Designing a nanobody against a Xanthomonadaceae phage-related protein

An arginine stands out at this site, its long charged side chain rising from strands rich in threonine, valine and alanine. The target is a phage-related protein from Xanthomonadaceae, possibly a single domain of it, and the binder is a nanobody. All structures and outcomes here are computed predictions that no experiment has checked.

Target: MSADAIFADAAVDLFAEQGVPATVRRGKDAPVAVTIIVQRNQERLGNYGVAVSCVDTVAFLVAAWTPQSGDVVVWTDLLGTHTRKVDGLPANDGFVATAVLHG

Starting nanobody: QVQLQESGGGLVQAGGSLRLSCAASGSIFGIVVTGWYRQAPGKQRELVAAILVGGSTKYANSVKGRFTISRDNAANTVYLQMNSLKPEDTAVYYCNVAQLDDDGTQYDYWGQGTQVTVSS

Predicted structure:
């Protein structure tokens, strides 16, 4: 088993354990079913390690979806259905892409 | 503008089954989630099950293994099959639809509710 296959399997396992079903839409294209991991109130550090803001983030399996700024993400939890937009350039390690959620 | 027609509620003995239906009509383009919520007297409304466009599903822990949500795309109807019903499932059940407009703004539509009563 190659190193890339090991990392891909680990990413799939992470999303199976922690992921939630969601829909992502780009522009006016048909929405696409994905699994995401949402994390709330993550500190974003600026230069010299000083906190500059708190953000929510969304993570995707790159094999399933490569996020871009402006993608609209919809998911449902106990509080209802949430719609948020991907903001800025995602961080992408080839297996998992993580993006900040706007507002 | 989405119109929702709910049906299928009623009175059933514990251990029994019911199937709820939620038929959507009108401007149905852009619907991304259809779900069932329930509210018992004096309690907060809670999610029971949701189905996303593309078929992915979400269930409340209290109903997993007993309830199944499904969609008939040709009929624009979402079903909730409720098996092994318990008195704790007694509530008004509401259909909810989340729809995105062209700008990505979410609009929610709610049915009028259908009573489910489970006697012991």
């Amino acid at each position: 088993m190659s190193a890339d296959a090991i990392f891909a399997d680990a990413a799939v396992d992470l999303f199976a354990e922690q992921g939630v079903p969601a829909t992502v839409r780009r522009g006016k294209d048909a929405p696409v079913a994905v699994t995401i991991i949402v994390q709330r109130n993550q500190e974003r550090l600026g230069n010299y390690g000083v906190a500059v803001s708190c953000v929510d983030t969304v993570a995707f399996l790159v094999a399933a979806w490569t996020p871009q700024s402006g993608d609209v993400v919809v998911w449902t939890d106990l509080l209802g259905t949430h719609t948020r937009k991907v903001d800025g350039l995602p961080a992408n390690d080839g297996f998992v892409a993580t993006a900040v959620l706007h507002g | 503008q989405v119109q929702l027609q709910e049906s299928g509620g009623g009175l059933v003995q514990a251990g029994g089954s019911l199937r709820l239906s939620c038929a959507a009509s009108g401007s149905i383009f852009g619907i991304v989630v259809t779900g069932w919520y329930r509210q018992a007297p004096g309690k907060q409304r809670e999610l029971v099950a949701a189905i996303l466009v593309g078929g992915s599903t979400k269930y409340a822990n209290s109903v997993k293994g007993r309830f199944t949500i499904s969609r008939d795309n040709a009929a624009n109807t979402v079903y909730l099959q409720m098996n092994s019903l318990k008195p704790e499932d007694t509530a008004v059940y509401y259909c909810n639809v989340a729809q995105l407009d062209d700008d990505g703004t979410q609009y929610d539509y709610w049915g009028q509710g259908t009573q489910v009563t489970v006697s012991s």

Numbering is sequential along each chain rather than by an antibody scheme, making that arginine target Arg25. Mutations are always in the binder, and each variant is built on the baseline, the best design so far.

Gly104Arg changes a CDR3 residue that only grazes target Arg25, Val72 and Thr83. Its predicted binding is judged worse, so the baseline stays. No reliable pose emerges, possibly because the new positive charge is repelled by target Arg25 and Lys85.

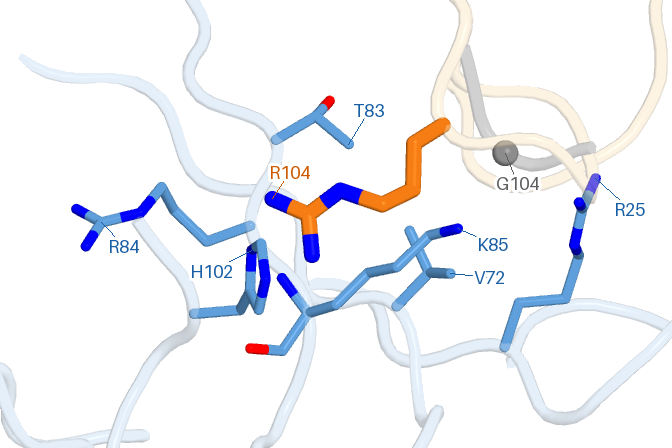
Gly104Arg overlaid on the earlier pose near target Arg25, Val72 and Lys85, with the old residue gray, the new orange and the target blue. Here and below, any dashes link polar atoms that lie close in one sampled model; the description keeps to bonds found in a majority of the models.

Leu52Ile alters a CDR2 residue resting on target Ala22. The prediction is essentially no change in binding, and leucine stays. Isoleucine also reaches target Pro21 and Thr23, but a similar hydrophobe apparently does much the same job.

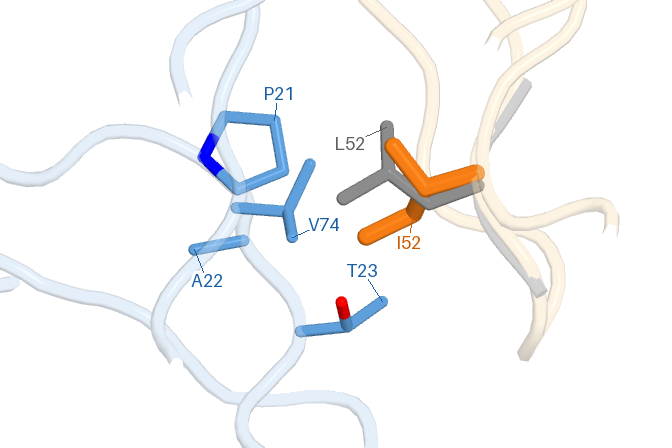
Leu52Ile with target Pro21, Ala22, Thr23 and Val74.

Val53Glu, Lys58Arg and Gln106Glu come together. In CDR2, Val53 lies against target Pro31 and Lys58 brushes target Thr76, while Gln106 in CDR3 hydrogen bonds to the backbone of target Thr81 and Thr83 and to the Thr83 side chain. The set is expected to lower affinity and is dropped. The pose is uncertain, and losing the glutamine's hydrogen bond donor is one possible cause.

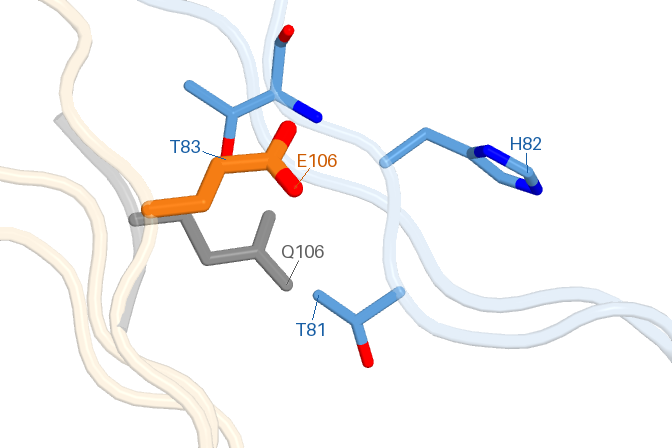
Gln106Glu overlaid on the earlier pose beside target Thr81, His82 and Thr83.

Val53Asn, Gly104Leu and Gln106Tyr replace the contact with target Pro31, the glycine near target Arg25 and that same bonded glutamine. This form is predicted to perform worse than the baseline and is discarded. It has no dependable pose. Tyrosine probably cannot reproduce the amide's bonds, though no single mutation can be blamed.

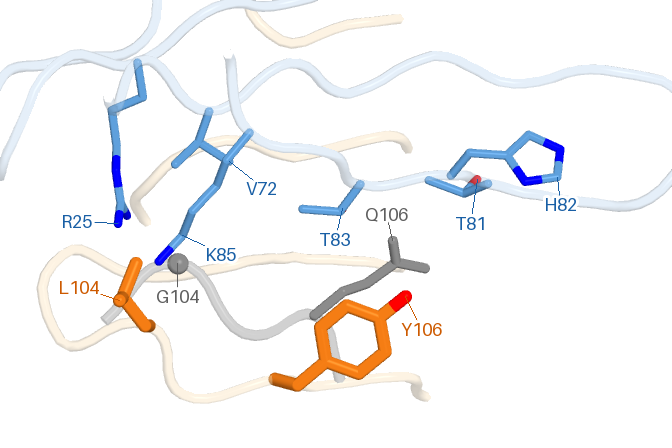
Gln106Tyr and Gly104Leu overlaid on the earlier pose near target Arg25, Thr81, Thr83 and Lys85.

Thr105Asp changes a CDR3 residue with no lasting target contact. Modelled binding comes out worse, and threonine stays. The pose is unresolved, and the contacts offer no explanation.

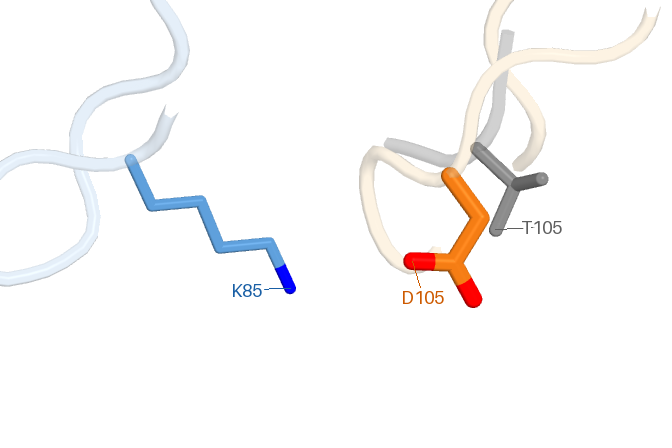
Thr105Asp with target Lys85.

Val33Ser, Ser56Pro and Gly104Leu span all three CDRs. Val33 packs against target Thr81, Ser56 skims target Pro21 and Ala33, and Gly104 sits lightly by target Arg25. The result is a far better predicted binder, which becomes the baseline.

The pose shifts. Ser33 hydrogen bonds to target Thr76 and Thr81, Pro56 settles on target Ala33, and Leu104 makes only slight contact. Binder Leu52 reaches target Val74, the backbone of binder Val53 bonds to target Thr23, and binder Lys58 meets target Pro21. A small hydroxyl plausibly suits the threonines, and proline may stiffen CDR2, but their shares cannot be separated.

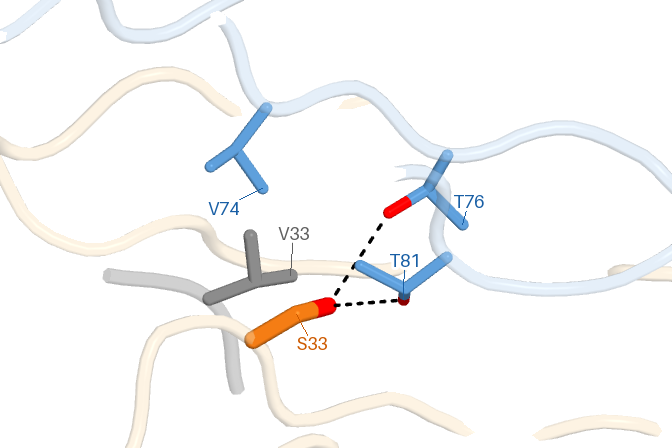
Val33Ser with target Val74, Thr76 and Thr81.

Val53Glu alone replaces a residue that now touches target Thr23 and Pro31. It is expected to leave affinity about the same and is not adopted. Glutamate keeps the Pro31 contact and forms a salt bridge with target Arg25, but gives up the backbone bond to Thr23, so gain and loss may cancel.

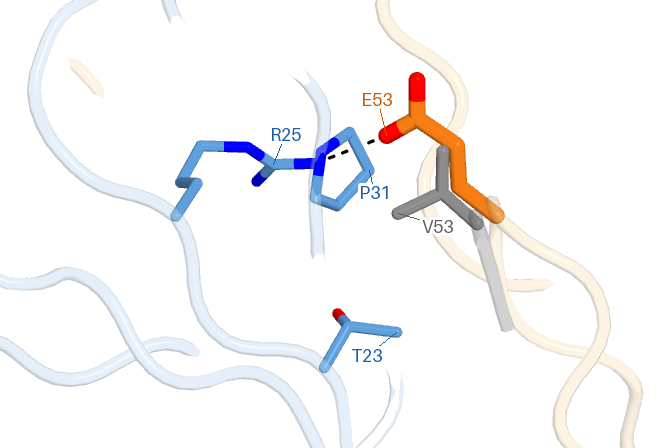
Val53Glu with target Thr23, Arg25 and Pro31.

Leu52Met, Pro56Val and Thr57Asn rework CDR2, where the old residues touch target Ala22 and Val74, Ala33, and (faintly) Pro21, respectively. This form performs far worse in the prediction and is dropped. No convincing pose remains, perhaps because the loop loses both its fitted leucine and its rigid proline.

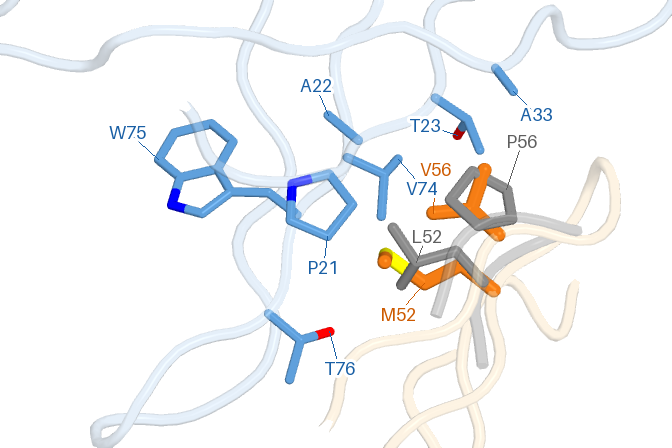
Leu52Met and Pro56Val with target Ala22, Thr23, Ala33 and Val74.

Leu52Gly, Pro56Thr and Leu104Phe change the same leucine and proline, plus the light contact with target Arg25, Val72 and Lys85. Predicted binding is judged far worse, and the baseline holds. The pose is unreliable. Glycine would strip away hydrophobic packing, though the other mutations may contribute.

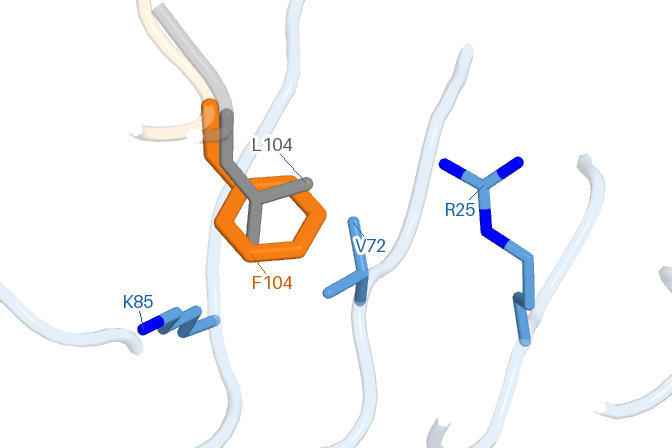
Leu104Phe overlaid on the earlier pose near target Arg25, Val72 and Lys85.

Gln106Glu alone tests the amide bonded to target Thr81 and Thr83. It gives a far worse predicted binder, so glutamine stays. The model cannot place it with confidence. Glutamate has nearly the same shape but cannot donate a hydrogen bond to a backbone carbonyl, which likely matters here.

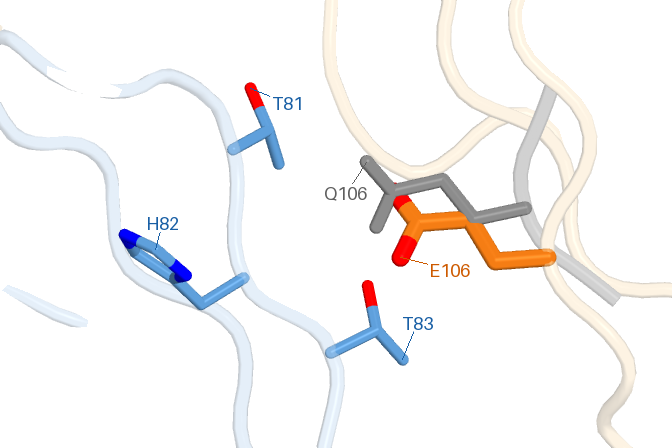
Gln106Glu with target Thr81, His82 and Thr83.

Val32Asn changes the CDR1 residue lying against target Val74. It is expected to lower affinity sharply and is rejected. No trustworthy pose is found, and a polar amide is presumably a poor partner for that valine.

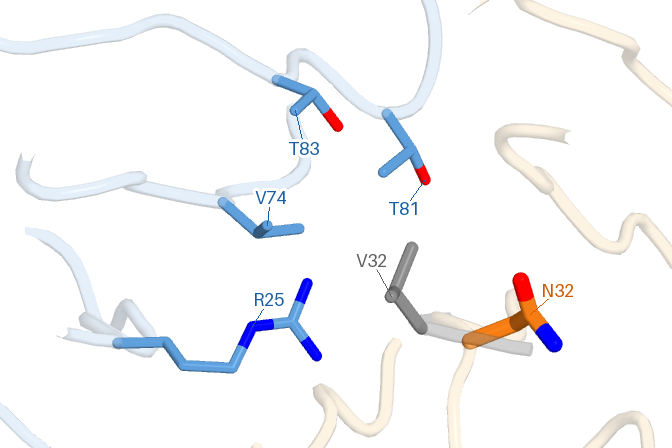
Val32Asn overlaid on the earlier pose near target Arg25, Val74, Thr81 and Thr83.

Ser33Val, Val53Pro and Lys58Phe replace residues touching target Thr76 and Thr81, Thr23 and Pro31, and Pro21, respectively. This form is modelled as far worse than the baseline and is set aside. Its pose is undetermined. Valine lacks serine's hydroxyl and proline lacks a backbone NH, so several hydrogen bonds may be lost together.

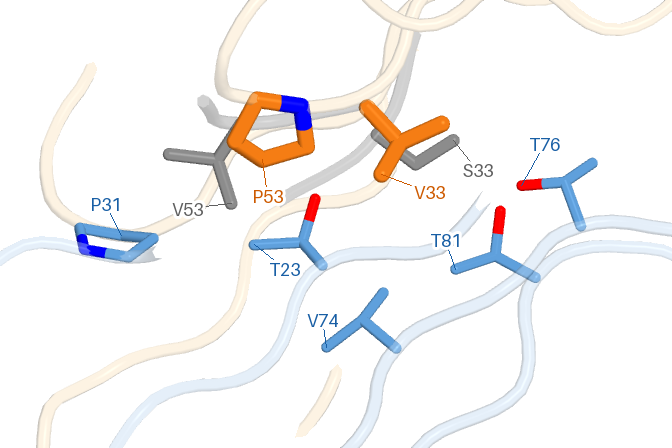
Val53Pro and Ser33Val with target Thr23, Pro31, Thr76 and Thr81.

Val53Glu and Lys58Arg return with Ala98Ser in CDR3. The old residues contact target Thr23 and Pro31, Pro21, and Thr81, respectively. Predicted binding is judged better, and all three enter the baseline.

Glu53 pairs with target Arg25, Arg58 lies across target Val20 and Pro21 and bonds to the backbone of target Thr76, and Ser98 hydrogen bonds to target Thr81. Binder Ser33 and Leu47 lose their contacts with target Thr76. Since Val53Glu alone is neutral, the new bonds from Arg58, Ser98 or both are the likelier explanation.

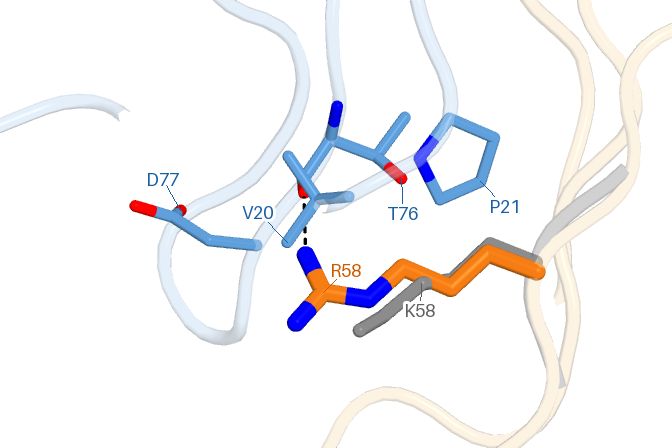
Lys58Arg with target Val20, Pro21, Thr76 and Asp77.

Leu52Ile, Leu100Thr and Leu104Glu replace a leucine on target Ala22, Thr23 and Val74, another on target Thr83, and a third grazing target Val72 and Lys85. The prediction is a worse binder, and none is kept. Ile52 trades target Ala22 for Trp75 and Thr76, Thr100 still touches target Thr83, and Glu104 forms a salt bridge with target Arg25. Leu52Ile is neutral on the earlier baseline, so suspicion leans toward the smaller Thr100 or the fit of Glu104.

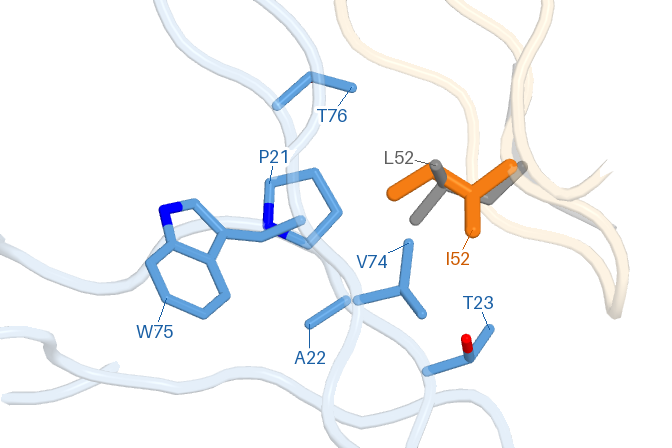
Leu52Ile with target Ala22, Thr23, Val74, Trp75 and Thr76.

Leu104Asp changes only the leucine grazing target Val72 and Lys85. It is expected to raise affinity and joins the baseline. Aspartate forms salt bridges with both target Arg25 and Lys85, while binder Glu53 loses its own with Arg25. A short acid seems well placed between these positive charges, consistent with arginine's poor showing here.

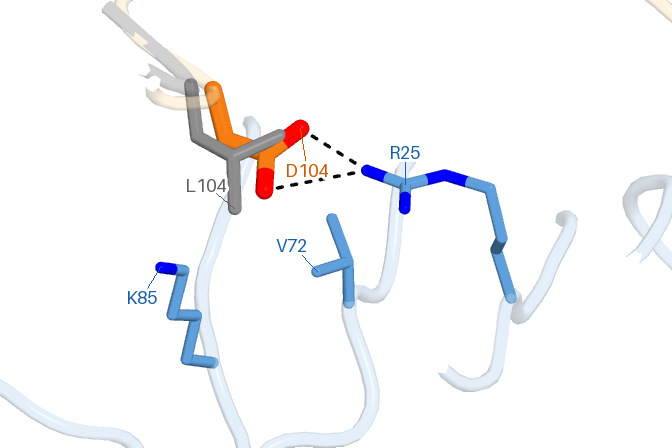
Leu104Asp with target Arg25, Val72 and Lys85.

Gln106Glu is tried on this baseline, where glutamine still grips target Thr81 and Thr83. The form is predicted to perform far worse and is dropped. Glutamate keeps a hydrogen bond to Thr83 but loses the backbone bonds, and binder framework residue Tyr37 loses its hold on target Asp77, Leu78 and Gly80. The missing donor again seems responsible, with effects spreading beyond CDR3.

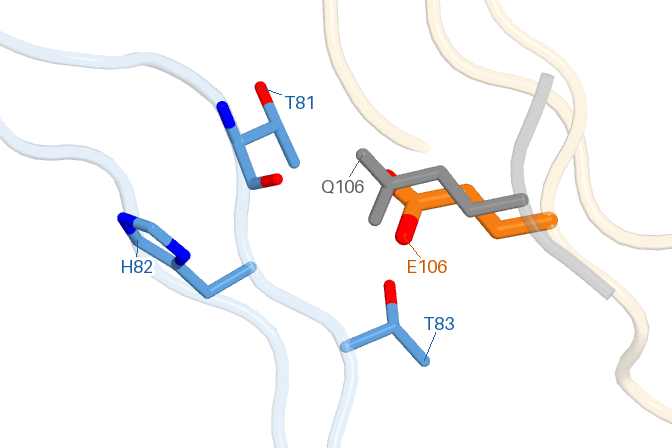
Gln106Glu with target Thr81, His82 and Thr83.

Ser33His replaces the serine hydrogen bonded to target Thr81. Computed binding is judged far worse, so serine stays. Histidine packs against target Val74 and Thr81 without that bond. Binder Val32, Glu53 and Ser98 also lose interactions with target Val74, Pro31 and Thr81, respectively, suggesting that the ring crowds a tight spot.

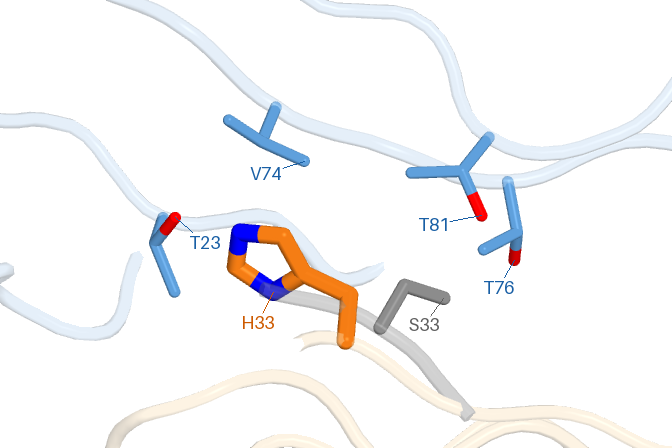
Ser33His with target Thr23, Val74, Thr76 and Thr81.

The best design overall carries Val33Ser, Val53Glu, Ser56Pro, Lys58Arg, Ala98Ser and Gly104Asp. It is predicted to bind far better than the starting nanobody, with a confidently modelled interface.

Final nanobody: QVQLQESGGGLVQAGGSLRLSCAASGSIFGIVSTGWYRQAPGKQRELVAAILEGGPTRYANSVKGRFTISRDNAANTVYLQMNSLKPEDTAVYYCNVSQLDDDDTQYDYWGQGTQVTVSS

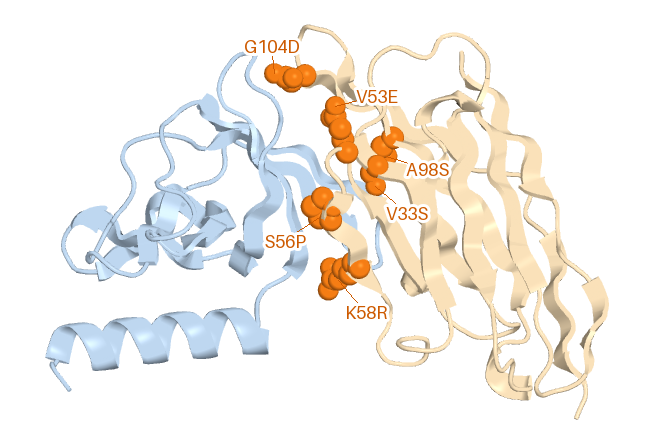
The final complex, with the target pale blue, the binder pale orange and the side chains that differ from the start as orange spheres.

The predictions favor a binder that hydrogen bonds to the target's threonines and strand backbone. That means glutamine at binder position 106 for target Thr81 and Thr83, and small hydroxyls at 33 and 98 for target Thr81. They favor aspartate at binder 104, between target Arg25 and Lys85, and hydrophobic packing from binder Val32 and Leu52 around target Val74. Binder Pro56, Arg58 and Leu100 belong to the preferred design, though none is tested alone, and binder Tyr37 holds the target loop around Leu78. Binder position 53 accepts valine or glutamate.

The predictions argue against glutamate at binder 106, a bulky histidine at 33, polar asparagine at 32, arginine at 104 and aspartate at 105. They also suggest that a new salt bridge is not enough by itself, since its value depends on where it sits and what it displaces.